# Mutating a minibinder against a flavodoxin domain-containing protein

The target is a flavodoxin domain-containing protein from Caldisericum exile.

Target sequence: MNEIAVYFSGTGKNKLLGEAIKEIRDCKILEIKDNLKRNFFRDAFYTIIGKVVDIEPSTFDFDEFEKVFILTPIWASNIPFPMRSFIVKNRNALINKEIIFVSSSGFGERNKSVLTKLNEILGSVVEKALFVKEADVNSGKYRELLEKFLNEL

Starting binder sequence: SEIRILDALFLIILNASEAKIARLRAQGEGSEEAIAREKRRRQRNLNGYVRERARLVEEERRRRAS

A model of the two together, with the target as the first chain:
């Protein structure tokens, strides 16, 4: 009950990961929505320049939670602008929480670059992260990978 | 500037799209639907680029007028 999964899902893959974490950890779940029509070019551009946009919800009360899972795809080797917007608007509430990062867009060795950018946005160091390949989401293998990862926390 | 970043990003995406279409045409018969899909993607990207560029130009004009 002191854990929450916060996710942004462009194509639905991170919704699957979020739902699985909710089932395995018996935690709360929160979807972040930018309410924009998906457009590959604009989404990449906003992510590259770090644009902060209006999001739903804009703020959230994290007082009862000690552990926050952040789930998002990776856009342009960076944190997608909707999740960046949420983190920036909630940084003070998140700074003292244990943050665990999960993504459906793993790229092997490029993962450290994404974590560096996430750390900069949060203002703290995320030490526990899982990057899941889309093929493993599509095949269902992601569930086994998640269970192993979550049991080792 | 953001306009320069936008122009560079669009050029990269446009060149990749043209290269993909060229490869699909070289494959010959059976590629027509894949080419059509790529042309639709190109049009969506162009529409997004034009919209965002117009917005950035207007923002620049307002900033200079103030």
């Amino acid at each position: 009950m002191n854990e929450i999964a916060v996710y942004f899902s462009g194509t639905g893959k991170n919704k699957l990961l979020g739902e699985a974490i909710k089932e395995i950890r018996d935690c709360k779940i929160l979807e972040i929505k930018d309410n924009l029509k998906r457009n590959f070019f604009r989404d990449a551009f906003y992510t590259i320049i770090g644009k902060v946009v209006d999001i739903e919800p804009s703020t959230f009360d994290f007082d009862e939670f000690e552990k926050v899972f952040i789930l998002t795809p990776i856009w342009a080797s960076n944190i997608p602008f909707p999740m960046r917007s949420f983190i920036v608007k909630n940084r003070n509430a998140l700074i003292n929480k244990e943050i665990i990062f999960v993504s459906s867009s793993g790229f092997g060795e490029r993962n450290k670059s994404v974590l560096t950018k996430l750390n900069e946005i949060l203002g703290s160091v995320v030490e526990k992260a899982l990057f899941v390949k889309e093929a493993d989401v599509n095949s269902g293998k992601y569930r086994e990978l998640l269970e192993k990862f979550l049991n080792e926390l | 500037s953001e306009i320069r970043i936008l122009d560079a990003l669009f050029l990269i995406i446009l060149n990749a799209s043209e290269a993909k279409i060229a490869r699909l045409r070289a494959q010959g018969e059976g590629s027509e639907e894949a080419i059509a899909r790529e042309k639709r993607r190109r049009q969506r990207n162009l529409n997004g680029y034009v919209r965002e560029r117009a917005r950035l130009v207007e923002e620049e004009r307002r900033r200079r007028a103030s």

Every structure and outcome here is computed rather than measured, so each statement about binding is a prediction from a modelled interface.

## Trial 1

Q: Binder residue A54, in the second helix, makes no lasting contact with the target. What does A54->P do?

A: The predicted effect is neutral, and the starting design remains the incumbent, the best design so far. P54 is also out of contact. Proline usually strains a helix, but no cost shows here.

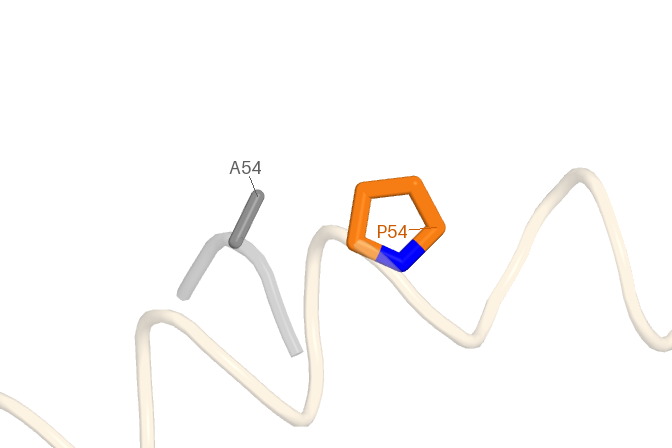
A54->P, with no target residue near enough to draw; close-ups show old side chains in gray, new ones in orange and target residues in blue. Only one of the repeated predictions is pictured each time, with dashes for its possible hydrogen bonds; the description keeps to bonds found in a majority of the models.

## Trial 2

Q: In the second helix, R44 grazes target N39, and N45 grazes target F40 and F41. How does R44->M/N45->D fare?

A: It ranks better and becomes the incumbent. M44 still only brushes N39, while D45 now packs against F41. That closer fit may help, as may a less positive charge facing a site that includes target R42, but the two mutations cannot be separated.

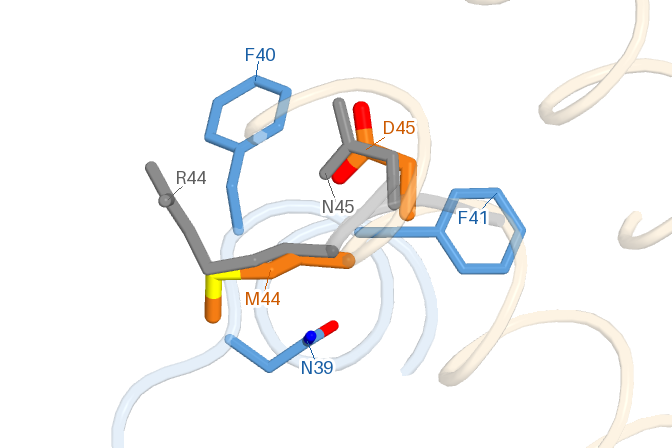
R44->M/N45->D beside target N39, F40 and F41.

## Trial 3

Q: Binder E52 lies against target R42 and Y46 and hydrogen-bonds to Y46. What follows from E52->K?

A: Predicted affinity is far lower, and the model finds no reliable binding mode. Lysine cannot accept a hydrogen bond as glutamate can, and it brings positive charge toward R42, which probably explains the loss.

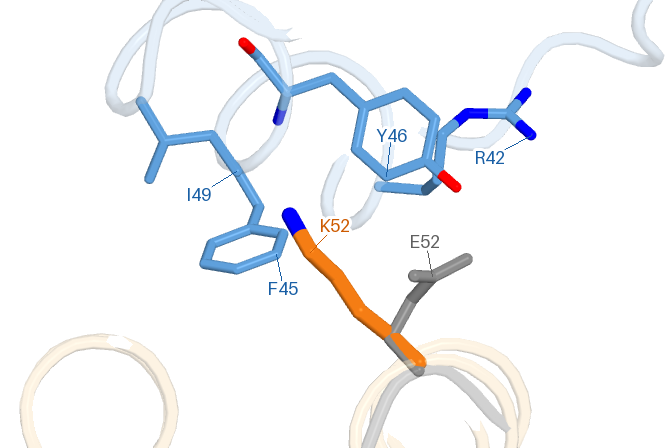
E52->K overlaid on the incumbent's pose, near target R42, F45, Y46 and I49.

## Trial 4

Q: In the first helix, L6 rests on target F41 and F45. In the second, G48 skims target N39 and F41, and R55 sits near the like-charged target K51. How does L6->H/G48->V/R55->I rank?

A: Far lower, with no dependable placement on the target. A polar histidine against two phenylalanines is a plausible cause, though this trial alone cannot assign blame.

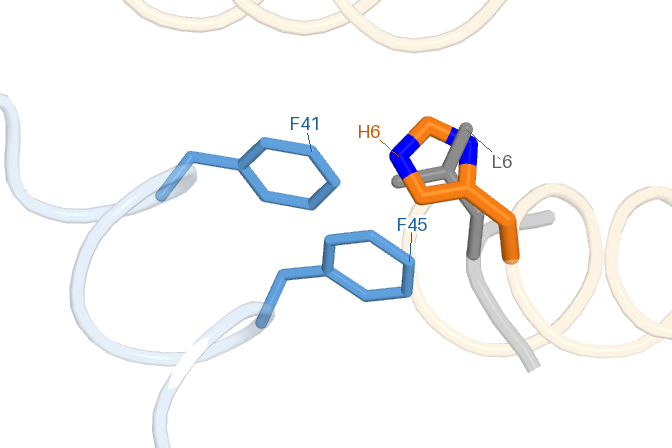
L6->H overlaid on the incumbent's pose, with target F41 and F45.

## Trial 5

Q: Binder F10 packs against target F41, next to L6 on F41 and F45, while R55 is near target K51. What about L6->H/F10->Y/R55->V?

A: The predicted effect is strongly negative, and the complex is uncertain. Histidine at position 6 is shared with the previous trial, but so is the loss of R55, leaving the cause open.

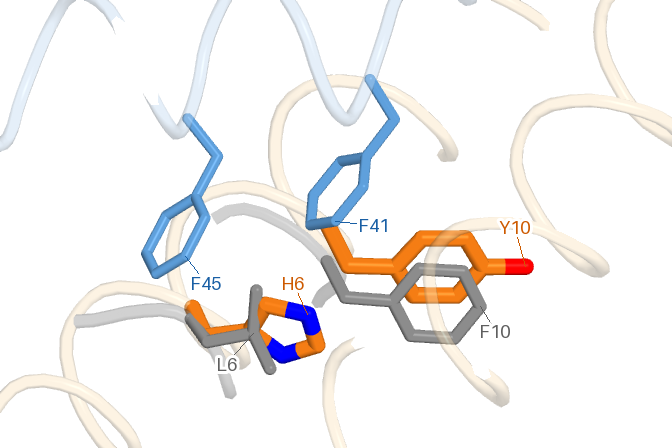
L6->H and F10->Y with target F41 and F45.

## Trial 6

Q: In the first helix, I5 covers target F45 and I49, and F10 meets target F41. What happens with I5->V/F10->M?

A: The variant ranks far worse and cannot be placed with confidence. Both replacements are hydrophobic, but valine is shorter and methionine has no ring, so either may fit this surface less well.

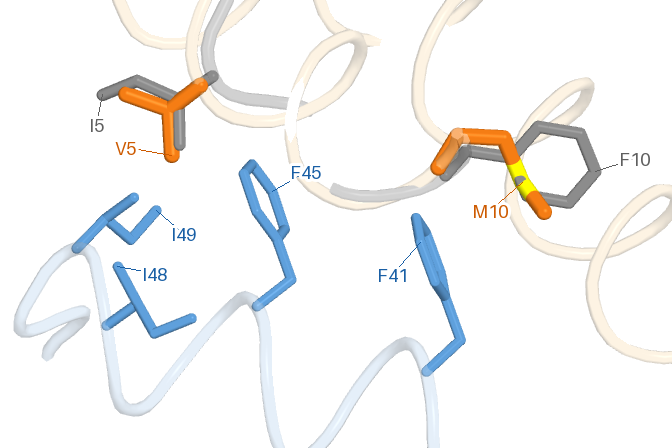
I5->V/F10->M among target F41, F45, I48 and I49.

## Trial 7

Q: Binder L6 contacts target F41 and F45, L9 nestles among target F41, A44, F45 and I48, and M44 brushes target N39. How does L6->S/L9->M/M44->H do?

A: Predicted affinity falls sharply, and no trustworthy pose emerges. Losing two neighbouring leucines probably disrupts the hydrophobic centre of the interface, although no mutation is isolated.

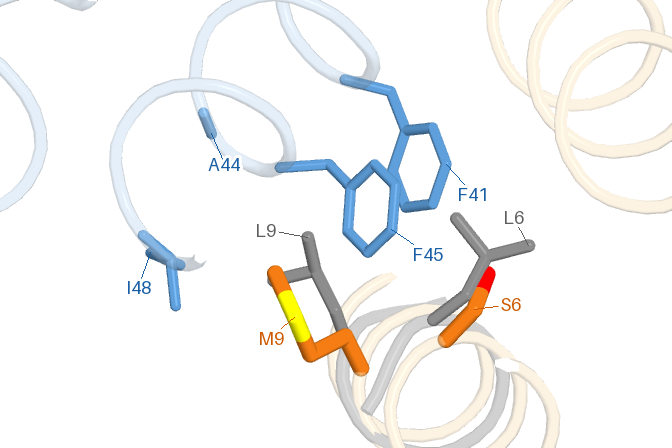
L6->S and L9->M overlaid on the incumbent's pose, with target F41, A44, F45 and I48.

## Trial 8

Q: Binder I5 lies on target F45 and I49, G48 skims target N39 and F41, and R55 is close to target K51. What does I5->R/G48->V/R55->I bring?

A: It ranks about level, so the incumbent stays. R5 keeps the contact with I49 but loses F45, V48 packs against N39, F41 and R42, and I55 has no lasting contact. Gains and losses may be cancelling. This also shifts suspicion in trial 4 toward L6->H.

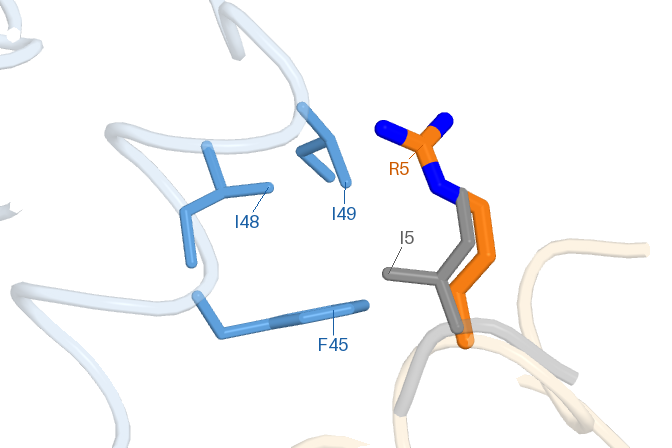
I5->R beside target F45, I48 and I49.

## Trial 9

Q: Binder L6 touches target F41 and F45, D45 touches F41, and E52 contacts target R42 and hydrogen-bonds to Y46. Where does L6->Y/D45->E/E52->D rank?

A: Far below the incumbent, with no credible pose. Both acids keep their charge, but the shorter D52 may not reach Y46, and tyrosine may be too bulky at position 6. Any of the three mutations could contribute.

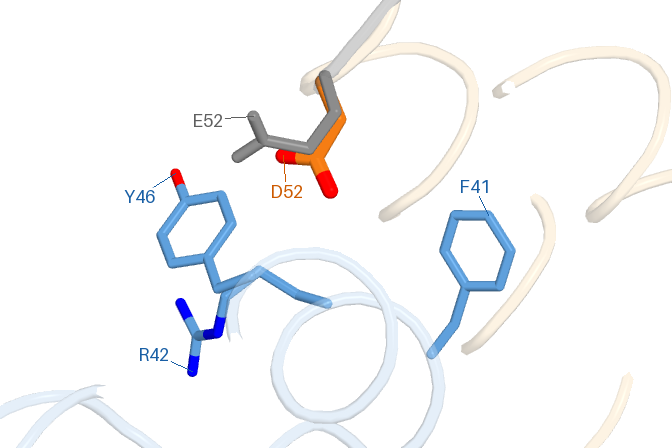
E52->D overlaid on the incumbent's pose, near target F41, R42 and Y46.

## Trial 10

Q: What does L6->H do alone, at the leucine that rests on target F41 and F45?

A: It ranks far worse, leaving the binding mode unresolved. This mutation is therefore sufficient to account for trials 4 and 5. The two target rings seem to need leucine's nonpolar, branched shape, which a flat, polar imidazole does not supply.

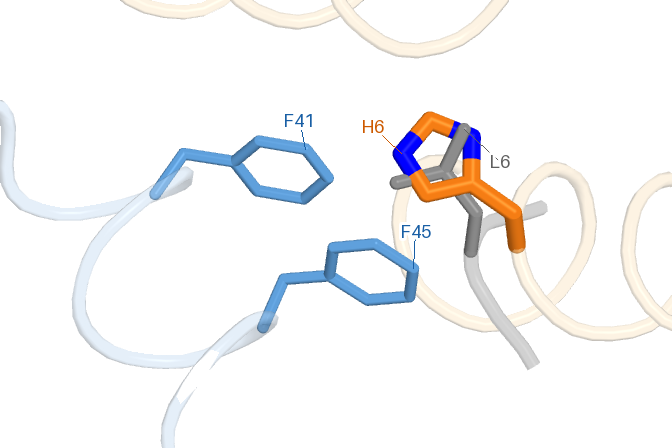
L6->H overlaid on the incumbent's pose, against target F41 and F45.

## Trial 11

Q: With L6 on target F41 and F45, and G48 just reaching target N39 and F41, what comes of L6->Q/G48->W?

A: The predicted effect is heavily negative, and the model cannot settle on a complex. Glutamine puts another polar group against the phenylalanines, and tryptophan may overfill the space beside position 48. Either could be responsible.

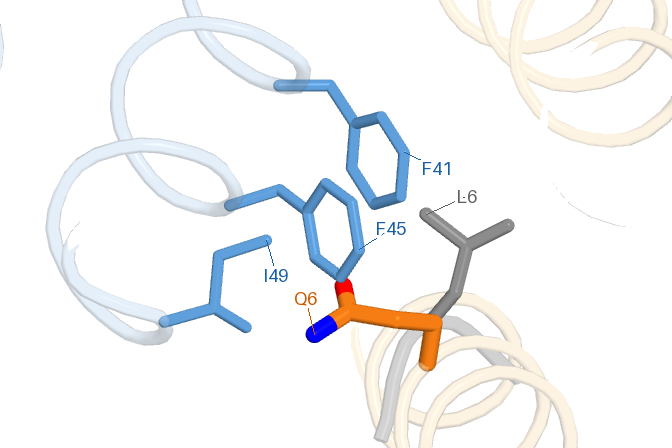
L6->Q overlaid on the incumbent's pose, with target F41, F45 and I49.

## Trial 12

Q: Binder E2 lightly touches target F45 and I49, L9 sits among target F41, A44, F45 and I48, and D45 meets F41. How does E2->Q/L9->W/D45->H compare?

A: It ranks much lower and has no reliable pose. Tryptophan may be too large for the hollow that leucine fills, but the loss of two negative charges could matter too.

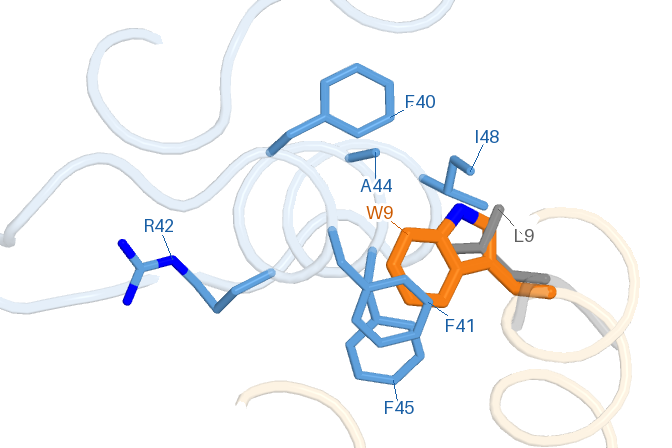
L9->W overlaid on the incumbent's pose, near target F41, A44, F45 and I48.

## Trial 13

Q: Binder I5 packs against target F45 and I49. What is the effect of I5->S?

A: Predicted affinity is far lower, and the binder's placement becomes uncertain. Serine is probably too small and polar to cover these residues. Arginine, tolerated in trial 8 alongside other mutations, at least has a long carbon stem to lay against I49.

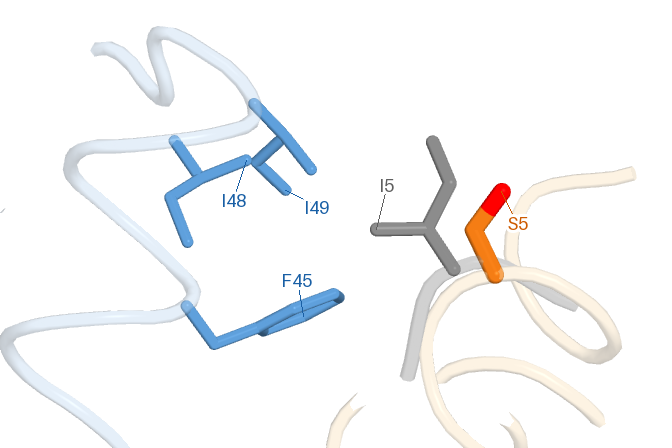
I5->S overlaid on the incumbent's pose, with target F45, I48 and I49.

## Trial 14

Q: Binder L9 contacts target F41, A44, F45 and I48, and Y49 in the second helix leans on F41. How does L9->F/Y49->M turn out?

A: The variant ranks far worse, without a convincing complex. A rigid ring may not fit leucine's space, and methionine removes an aromatic partner of F41. Their separate effects are unknown.

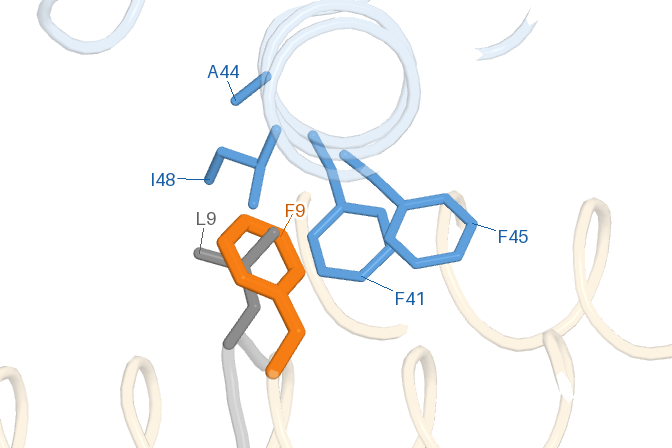
L9->F among target F41, A44, F45 and I48.

## Trial 15

Q: Binder F10 has target F41 as its packing partner. What does F10->H change?

A: The predicted effect is strongly negative, and no pose is dependable. Histidine's smaller, more polar ring likely packs against F41 less well than a six-membered carbon ring does.

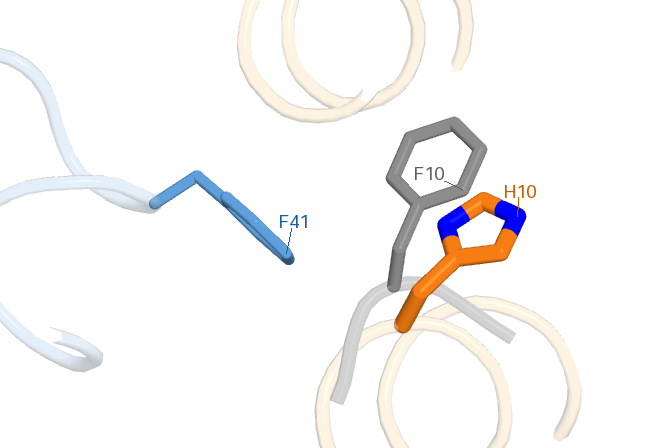
F10->H beside target F41.

## Trial 16

Q: Binder G48 makes only glancing contact with target N39 and F41. How does G48->V rank by itself?

A: Far higher, and it becomes the incumbent. V48 packs against N39, F41 and R42, and binder D45 gains a hydrogen bond to N39. Valine appears to fill a gap that glycine leaves open. In trial 8, I5->R, R55->I or both presumably offset this benefit.

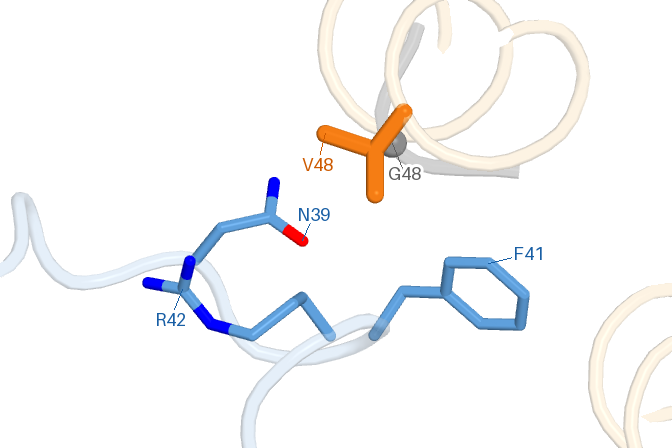
G48->V with target N39, F41 and R42.

## Trial 17

Q: Binder A8 has no lasting target contact, F10 packs against target F41, and M44 brushes target N39. What results from A8->R/F10->Y/M44->D?

A: It ranks better and takes over as the incumbent. R8 stays out of contact, Y10 keeps the packing on F41, and D44 still only grazes N39. These contacts do not explain the gain, and no one mutation can be credited. Tyrosine is evidently tolerated at position 10, perhaps because it retains the six-membered ring.

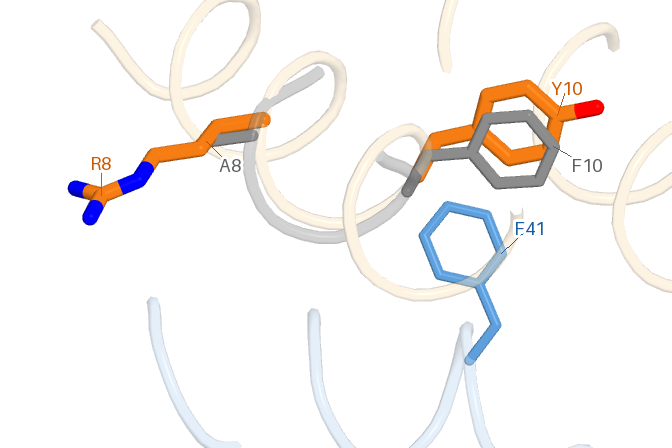
A8->R and F10->Y, with target F41.

## The best design

The design from trial 17 is the best overall. It carries A8->R/F10->Y/R44->D/N45->D/G48->V relative to the start, ranks far higher and has a confidently predicted interface.

Final binder sequence: SEIRILDRLYLIILNASEAKIARLRAQGEGSEEAIAREKRRRQDDLNVYVRERARLVEEERRRRAS

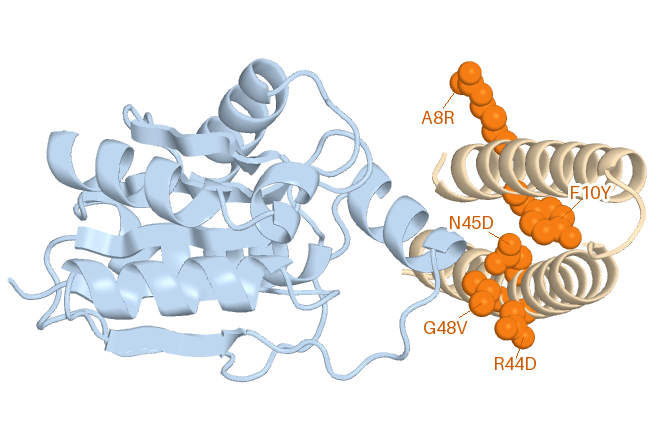
The final complex, with the target in pale blue, the binder in pale orange and side chains that differ from the start as orange spheres.

## What this target wants

The predictions favor close hydrophobic packing around target F41 and F45. The binder's first helix supplies isoleucine at 5, leucine at 6 and 9, phenylalanine or tyrosine at 10, and I13 against target F40 and F41. In the second helix, Y49 meets F41, L56 meets F45, and a compact valine at 48 gives the clearest single gain.

At the polar edge, they favor aspartate at 45, hydrogen-bonded to target N39, and glutamate at 52, hydrogen-bonded to target Y46. Binder positions 8, 44 and 54, which have little or no contact, accept some change.

The predictions argue against serine at 5, histidine at 6 or 10, and lysine at 52, each damaging on its own. Every variant that replaces L6 or L9 ranks far worse, although the L9 mutations always come with others.